Q: The target is an Asp23/Gls24 family envelope stress response protein from Actinomycetota.

Target sequence: MLDAGSYKLKSGVLELIAGIALSCVDGVSGTGIRGDHPEDAKRRKHITKGIKAELNEGTVLVNLDVNMDYGRDFREVGRNVQREAKDAIEVMTDWPVEAVNVNVVGVNAL

Starting minibinder: SKEALKKIEEIVEKFEEAVESNENWKEELKDVDFEKLEKELEKVVGKKKAIYLVRIFKFIANAKDKEEAEEYKEALKFFLELLKKKQ

Predicted complex (target, then binder):
């Protein structure tokens, strides 16, 4: 019997791994939609903000909302994000990653 | 591999104990030489796993509050259980 606590732990761990991986990718300036909802920003921890991970029958699907540095090649940065998140998850869990979907939701001029 | 797993367990347990038993886990982990730790772990679990493990250790040491440190601690426990399952 799968309980809600166990499911949340697995998803949360995958999202943490992905968030840590994103912190290492050059050209990524943040995650999550630039929202004006202080409660959302406060409730959602910075490292996993904008990150959703699912484990379905031993295969992982990741969805990332990322902010990128202005002037960067977004396709190249996106591929680096996909590679780093996939590598991190597969190395740490040995679960295959089916896809890492990257949505560019913001661009920072800094 | 059995010695490798035990070495990893010892390191994980030290970080777990710092978080569980100490409201000032940052002070207890302040002087950890993460580069040296990474090189030691590399000899045990290989380069990639060592890099990713040390990233988690760094996040524990720099967590903004105990609740966040507990989340990273739980990720380490989950990872350790996965390693035991393969052994």
């Amino acid at each position: 019997m799968l309980d809600a606590g166990s499911y949340k732990l697995k998803s949360g761990v995958l999202e943490l791994i992905a968030g840590i991986a994103l912190s290492c990718v050059d050209g990524v300036s943040g995650t999550g939609i630039r929202g004006d909802h202080p409660e959302d920003a406060k409730r959602r921890k910075h490292i996993t903000k904008g990150i959703k991970a699912e484990l379905n029958e031993g295969t992982v699907l990741v969805n990332l909302d990322v902010n990128m540095d202005y002037g960067r090649d977004f396709r190249e940065v996106g591929r680096n994000v996909q590679r780093e998140a996939k590598d991190a998850i597969e190395v740490m869990t040995d679960w295959p990653v089916e896809a890492v979907n990257v949505n560019v939701v913001g661009v920072n001029a800094l | 591999s059995k010695e490798a797993l035990k070495k990893i367990e010892e390191i994980v347990e030290k970080f777990e104990e710092a978080v569980e038993s100490n409201e000032n886990w940052k002070e207890e982990l302040k002087d950890v030489d993460f580069e040296k730790l990474e090189k030691e772990l590399e000899k045990v679990v290989g380069k990639k796993k060592a890099i990713y493990l040390v990233r988690i250790f760094k996040f524990i040491a720099n967590a903004k509050d105990k609740e966040e440190a507990e989340e990273y601690k739980e990720a380490l426990k989950f990872f350790l259980e996965l390693l035991k399952k393969k052994q």

A: All structures and outcomes here are computed, and none rests on a binding measurement.

Q: What does Lys49Leu/Arg55Thr/Phe59Asp/Phe79Leu do to the binder?

A: Predicted binding is reduced. On binder helix 4, Arg55 forms a salt bridge with target Glu84, and Phe59 rests against target Ile20 and Ile47. Thr55 loses the bridge, Asp59 has no lasting contact, and the binder shifts. A charge probably suits that nonpolar patch poorly, though the swaps cannot be judged separately.

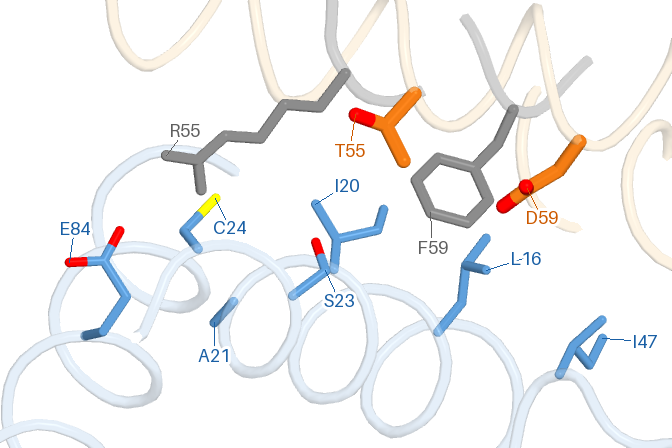
Arg55Thr and Phe59Asp near target Ile20, Ile47 and Glu84, with old side chains gray, new ones orange and target residues blue. Each close-up shows one of several predicted models, with close polar atoms joined by dashes; only those that persist from model to model count as bonds in the text.

Q: And Arg55Asn/Glu71Gln/Tyr72Gln/Glu74His?

A: The modelled interaction gets weaker. Asn55 keeps target Ile20 but not Cys24 or Glu84, and the pose moves. On binder helix 5, Tyr72 covers target Leu16 and Ile47, whereas Gln72 holds neither, plausibly for want of a broad ring.

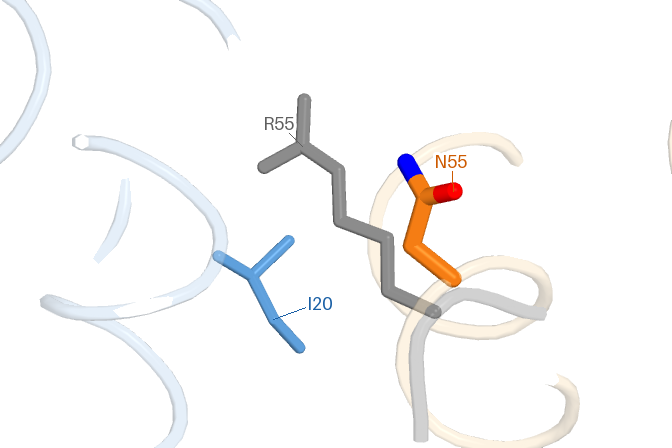
Arg55Asn beside target Ile20, with the old binder laid onto the new pose.

Q: How does Glu13Asn/Ile56Trp/Glu70Arg/Lys85Ala fare?

A: Predicted affinity is higher, and this variant becomes the baseline. On binder helix 4, Ile56 only grazes target Ile20 and Met92, while the larger Trp56 lies against both, plus Leu16 and Ile17. The binder resettles, its Tyr52 hydrogen-bonding to target Glu84. The other swapped positions make no lasting contact, so the tryptophan's nonpolar coverage is the likeliest cause, though it is not isolated.

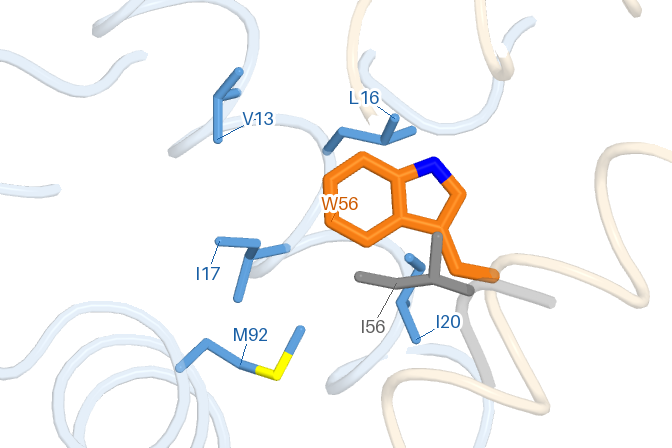
Ile56Trp among target Leu16, Ile17, Ile20 and Met92.

Q: What about Leu53Phe/Arg55Tyr/Phe59Tyr/Tyr72His?

A: Predicted binding is much weaker. Binder Tyr59 keeps target Ile47 but gives up Ile20 and Ser23, perhaps because its hydroxyl fits poorly. His72 loses the tyrosine's hold on target Leu16, His46 and Ile47. Staying aromatic is apparently not enough.

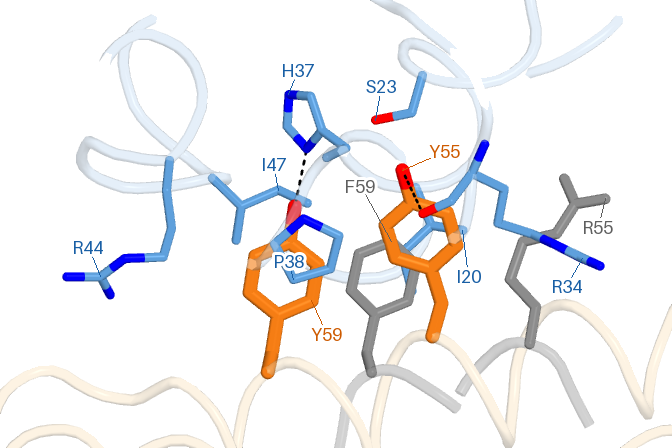
Phe59Tyr and Arg55Tyr near target Ile20, Ser23 and Ile47.

Q: What follows from Asn24Asp/Tyr52Met/Trp56Thr/Phe78Leu?

A: The variant is predicted to destabilize the complex. Binder Met52 adds contact with target Ile17 and Ile20, but Thr56 merely brushes Ile20. On binder helix 5, Phe78 meets target Leu9, Lys10 and Val13, while Leu78 just skims Val13. The pose shifts, and losing those large rings probably outweighs any gain.

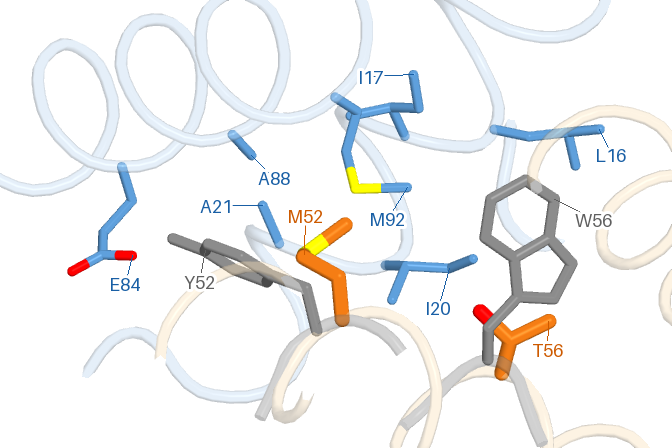
Tyr52Met and Trp56Thr near target Ile17, Ile20, Ala88 and Met92.

Q: And Tyr52Met/Arg55Leu?

A: Predicted binding is improved, so this is the new baseline. Binder Met52 trades the tyrosine's contact with target Ala21 and hydrogen bond to Glu84 for Ile17 and Ile20, keeping Ala88 and Met92. A flexible, nonpolar chain seems to suit that surface. Leu55 stays on target Ile20, and binder Lys48 now pairs with target Glu84. Neither swap earns the credit alone.

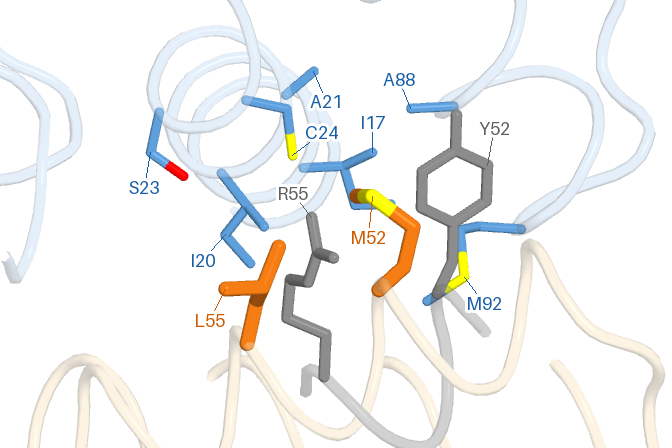
Tyr52Met and Arg55Leu near target Ile17, Ile20, Ala88 and Met92.

Q: What happens with Leu55Val/Phe59Tyr/Lys64Arg/Leu83Arg?

A: Predicted affinity is lower. Binder Phe59 spans target Ile20, Ser23, Ile33 and Ile47, but Tyr59 again retains only Ile47. Binder Arg83 gains a salt bridge to target Asp94 and hydrogen bonds to the nearby backbone, which apparently do not compensate.

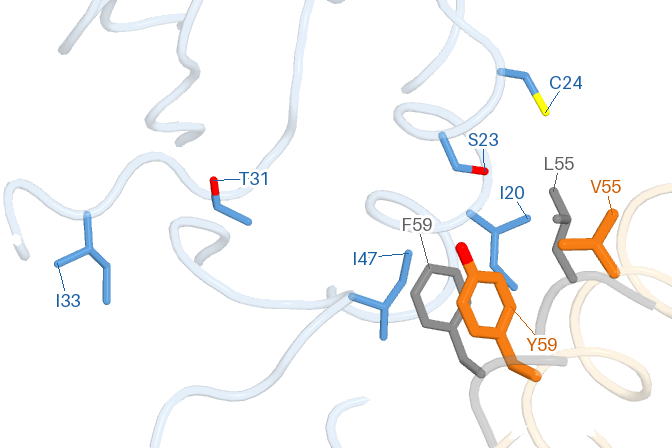
Phe59Tyr and Leu55Val near target Ile20, Ser23, Ile33 and Ile47.

Q: How about Leu55Tyr/Asn62Gln/Glu71Gln/Phe78Leu?

A: The modelled interaction gets far weaker. Binder Leu78 lets go of target Lys10, Gln62 lacks the backbone hydrogen bond Asn62 makes with target Arg44, and binder Tyr72 loses contact with target His46. Tyr55 adds target Cys24, but several small losses may be accumulating.

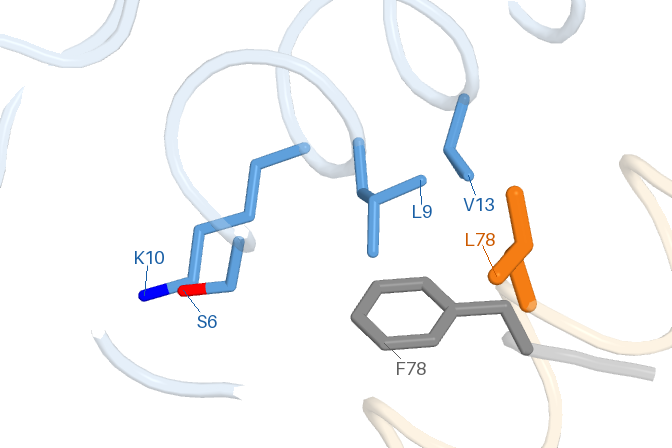
Phe78Leu beside target Leu9, Lys10 and Val13.

Q: What does Glu71Leu/Tyr72His/Ala75Val/Phe78Tyr do?

A: Predicted binding is sharply reduced. Binder Leu71 cannot replace the glutamate's hydrogen bond to target His46, and His72 is left with a faint touch on target Leu16. Tyr78 keeps the phenylalanine's partners and Val75 adds target Val13, so the damage probably lies at binder positions 71 and 72.

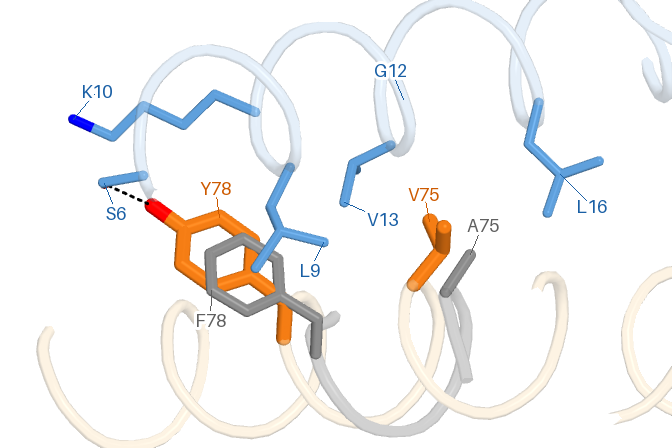
Phe78Tyr and Ala75Val near target Leu9, Lys10, Val13 and Leu16.

Q: And Lys26Tyr/Met52Ile/Leu55Phe/Leu82Gln?

A: Predicted affinity is much lower. Binder Ile52, shorter and branched, misses target Ile17. On binder helix 5, polar Gln82 abandons the leucine's contacts with target Lys10 and Trp95. Phe55 adds target Ser23 and Cys24, but the lost nonpolar packing seems to matter more.

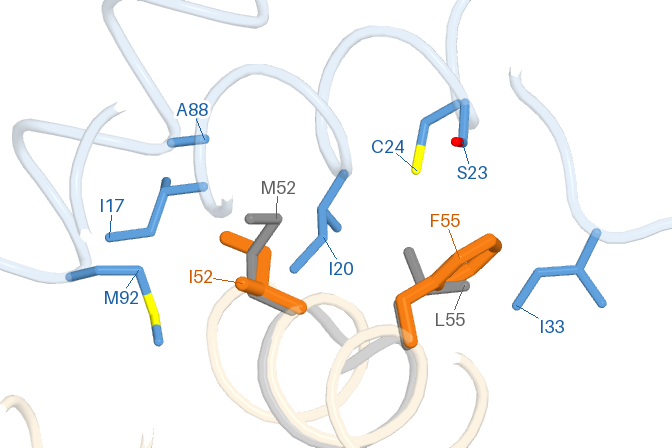
Met52Ile and Leu55Phe near target Ile17, Ile20, Ser23 and Cys24.

Q: What comes of Phe59Leu/Glu68Arg/Glu71Leu/Leu82Tyr?

A: This is predicted to destabilize the complex greatly. Binder Tyr82 reaches further, to target Val13 and Thr93, yet Leu59 hardly meets target Ile20, and neither Arg68 nor Leu71 holds target His46 as the glutamates do. The binder shifts, pulling its Met52 and Leu55 off target Ile20.

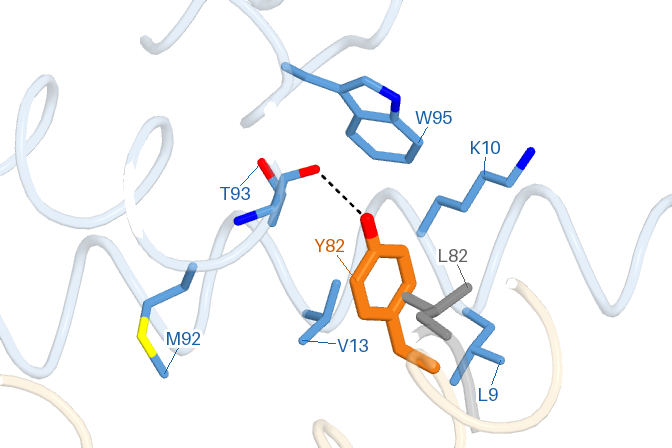
Leu82Tyr among target Lys10, Val13, Thr93 and Trp95.

Q: What about Lys64Pro/Lys86Arg?

A: Predicted binding is essentially unchanged, and the baseline stays. Near the binder's end, Arg86 keeps the hydrogen bond to the target's Thr93 backbone and adds a salt bridge with Asp94. Pro64, in a loop, drops a faint contact with target Ala41. Binder Asn62 and Tyr72 lose their hydrogen bonds, so either gains and losses cancel or these polar links count for little.

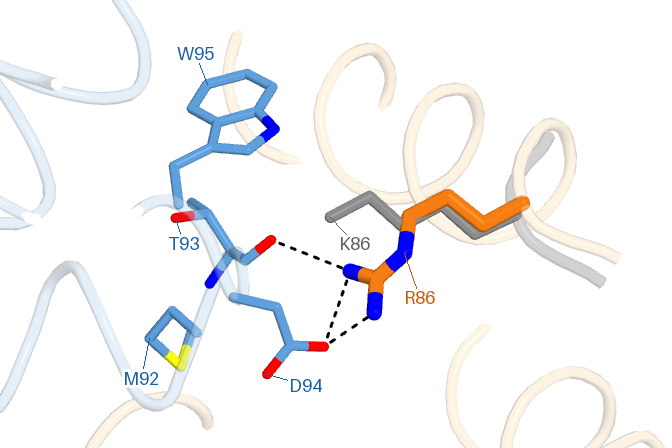
Lys86Arg beside target Thr93 and Asp94.

Q: How does Lys48Asn/Phe78Asp/Phe79His/Leu82Ile fare?

A: Predicted binding is far weaker. Binder Asp78 exchanges the ring's contacts with target Leu9, Lys10 and Val13 for a hydrogen bond to Ser11, likely a poor trade. Uncharged Asn48 forfeits the salt bridge to target Glu84. His79 keeps target Val13 and Met92, making it a less obvious culprit.

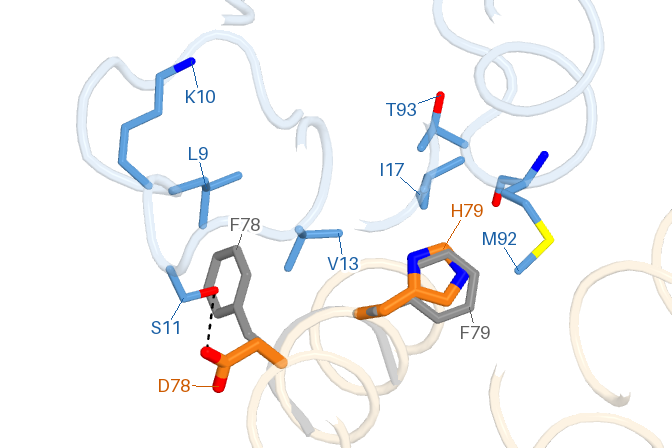
Phe79His and Phe78Asp near target Leu9, Ser11, Val13 and Met92.

Q: And Glu71Phe/Phe78Leu?

A: The modelled interaction weakens. Binder Phe71 still leans on target His46 but cannot hydrogen-bond to it, and Leu78 keeps only target Leu9. Leucine here covers less than phenylalanine in every variant carrying it, though it is never swapped in alone.

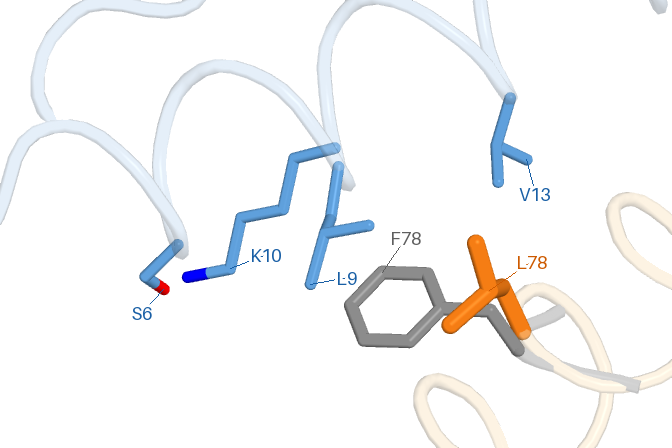
Phe78Leu next to target Leu9, Lys10 and Val13.

Q: What happens with Asn24Asp/Met52His/Trp56Ile/Lys86Arg?

A: Predicted affinity drops. Binder His52 loses target Ile17 and Ile20, and Ile56 makes only glancing contact with Ile20 and Met92. In the shifted pose, binder Lys49 and Arg86 both form salt bridges with target Asp94, seemingly no substitute for the central packing.

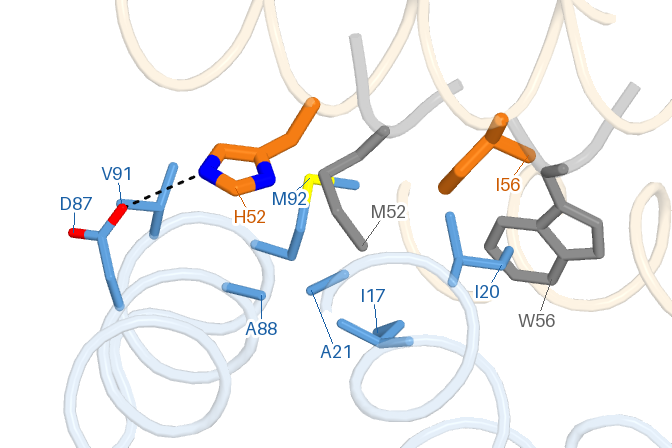
Met52His and Trp56Ile near target Ile17, Ile20, Val91 and Met92.

Q: What does Leu55Phe/Trp56Leu/Phe79His/Lys86Arg do?

A: Predicted binding is greatly reduced. Binder Leu56 reaches target Leu16 but not Ile17, Ile20 or Met92, and His79 loses target Val13. Phe55 gains no new partner. Like isoleucine and threonine, leucine appears too small for the tryptophan's job.

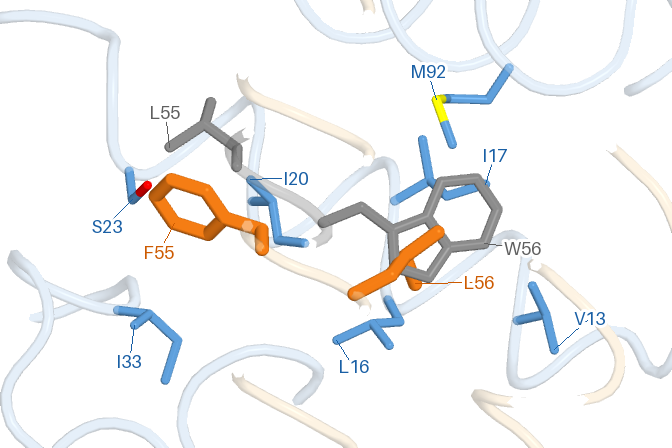
Trp56Leu and Leu55Phe near target Leu16, Ile17, Ile20 and Met92.

Q: How about Lys49His/Met52Ser/Asn62Leu/Lys86Ala?

A: Predicted binding is much weaker, and the binder cannot be placed reliably, so its new contacts are unknown. In the baseline, binder Lys49 lies against target Val91 and Met92, with Met52 on the adjoining nonpolar patch. Small, polar serine could leave that patch uncovered, but this is conjecture.

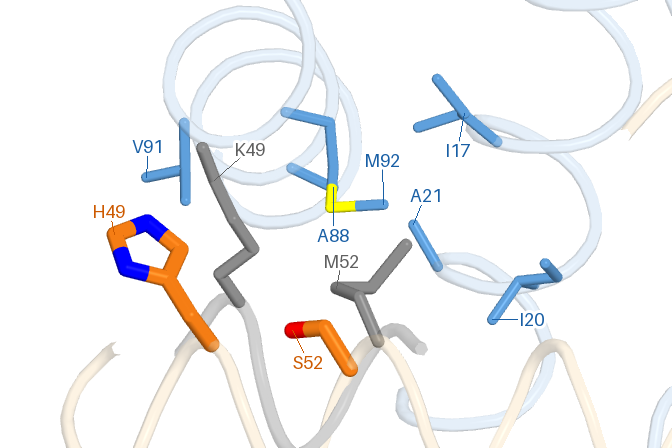
Met52Ser and Lys49His near target Ile20, Val91 and Met92, with the variant laid onto the baseline's pose.

Q: And Lys26Gly/Leu53Ile/Asn62Val/Lys64Leu?

A: The modelled interaction is far weaker. Binder Val62 adds contacts with target Pro38, Glu39 and Arg44, and Leu64 settles on target Ala41. However, Ile53 loosens from target Met92, and binder Glu71 and Tyr72 lose target His46. Glycine may also unsettle binder helix 2; the contacts alone do not clearly explain so large a drop.

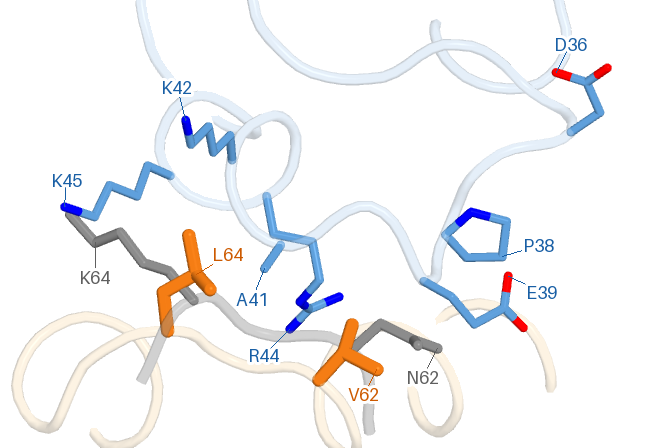
Asn62Val and Lys64Leu near target Pro38, Glu39, Ala41 and Arg44.

Q: Which design is best overall?

A: The baseline carrying Glu13Asn/Tyr52Met/Arg55Leu/Ile56Trp/Glu70Arg/Lys85Ala. Its predicted binding is much stronger than the starting design's, and its interface is modelled with confidence.

Final sequence: SKEALKKIEEIVNKFEEAVESNENWKEELKDVDFEKLEKELEKVVGKKKAIMLVLWFKFIANAKDKEEAREYKEALKFFLELLKAKQ

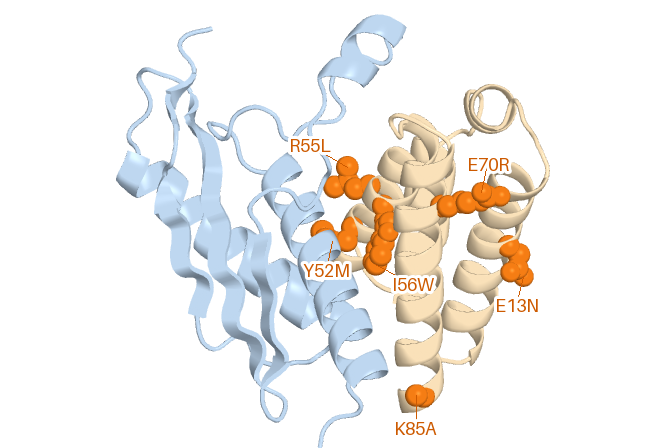
The whole final complex, with the target pale blue, the binder pale orange and side chains that differ from the start as orange spheres.

Q: What does this target want from a binder?

A: The predictions favor broad nonpolar coverage from binder helices 4 and 5, though every variant combines swaps, so single-position preferences are inferred. Target Leu16, Ile17, Ile20 and Met92 seem best served by a large tryptophan at binder position 56, with flexible methionine at 52 and leucines at 53 and 55. Binder Phe59 covers target Ile20, Ile33 and Ile47, while Phe78, Phe79 and Leu82 together cover target Leu9, Val13, Met92 and Trp95. At the edges, the predictions favor binder Tyr72 against target Leu16, His46 and Ile47, Glu71 hydrogen-bonding to target His46, and Lys48 paired with target Glu84.

They disfavor shrinking the binder's rings at 56, 59, 72 or 78, tyrosine at 59, and small polar or charged side chains on the nonpolar patches. Extra salt bridges to target Asp94 bring no evident predicted gain, so packing should not be traded for them.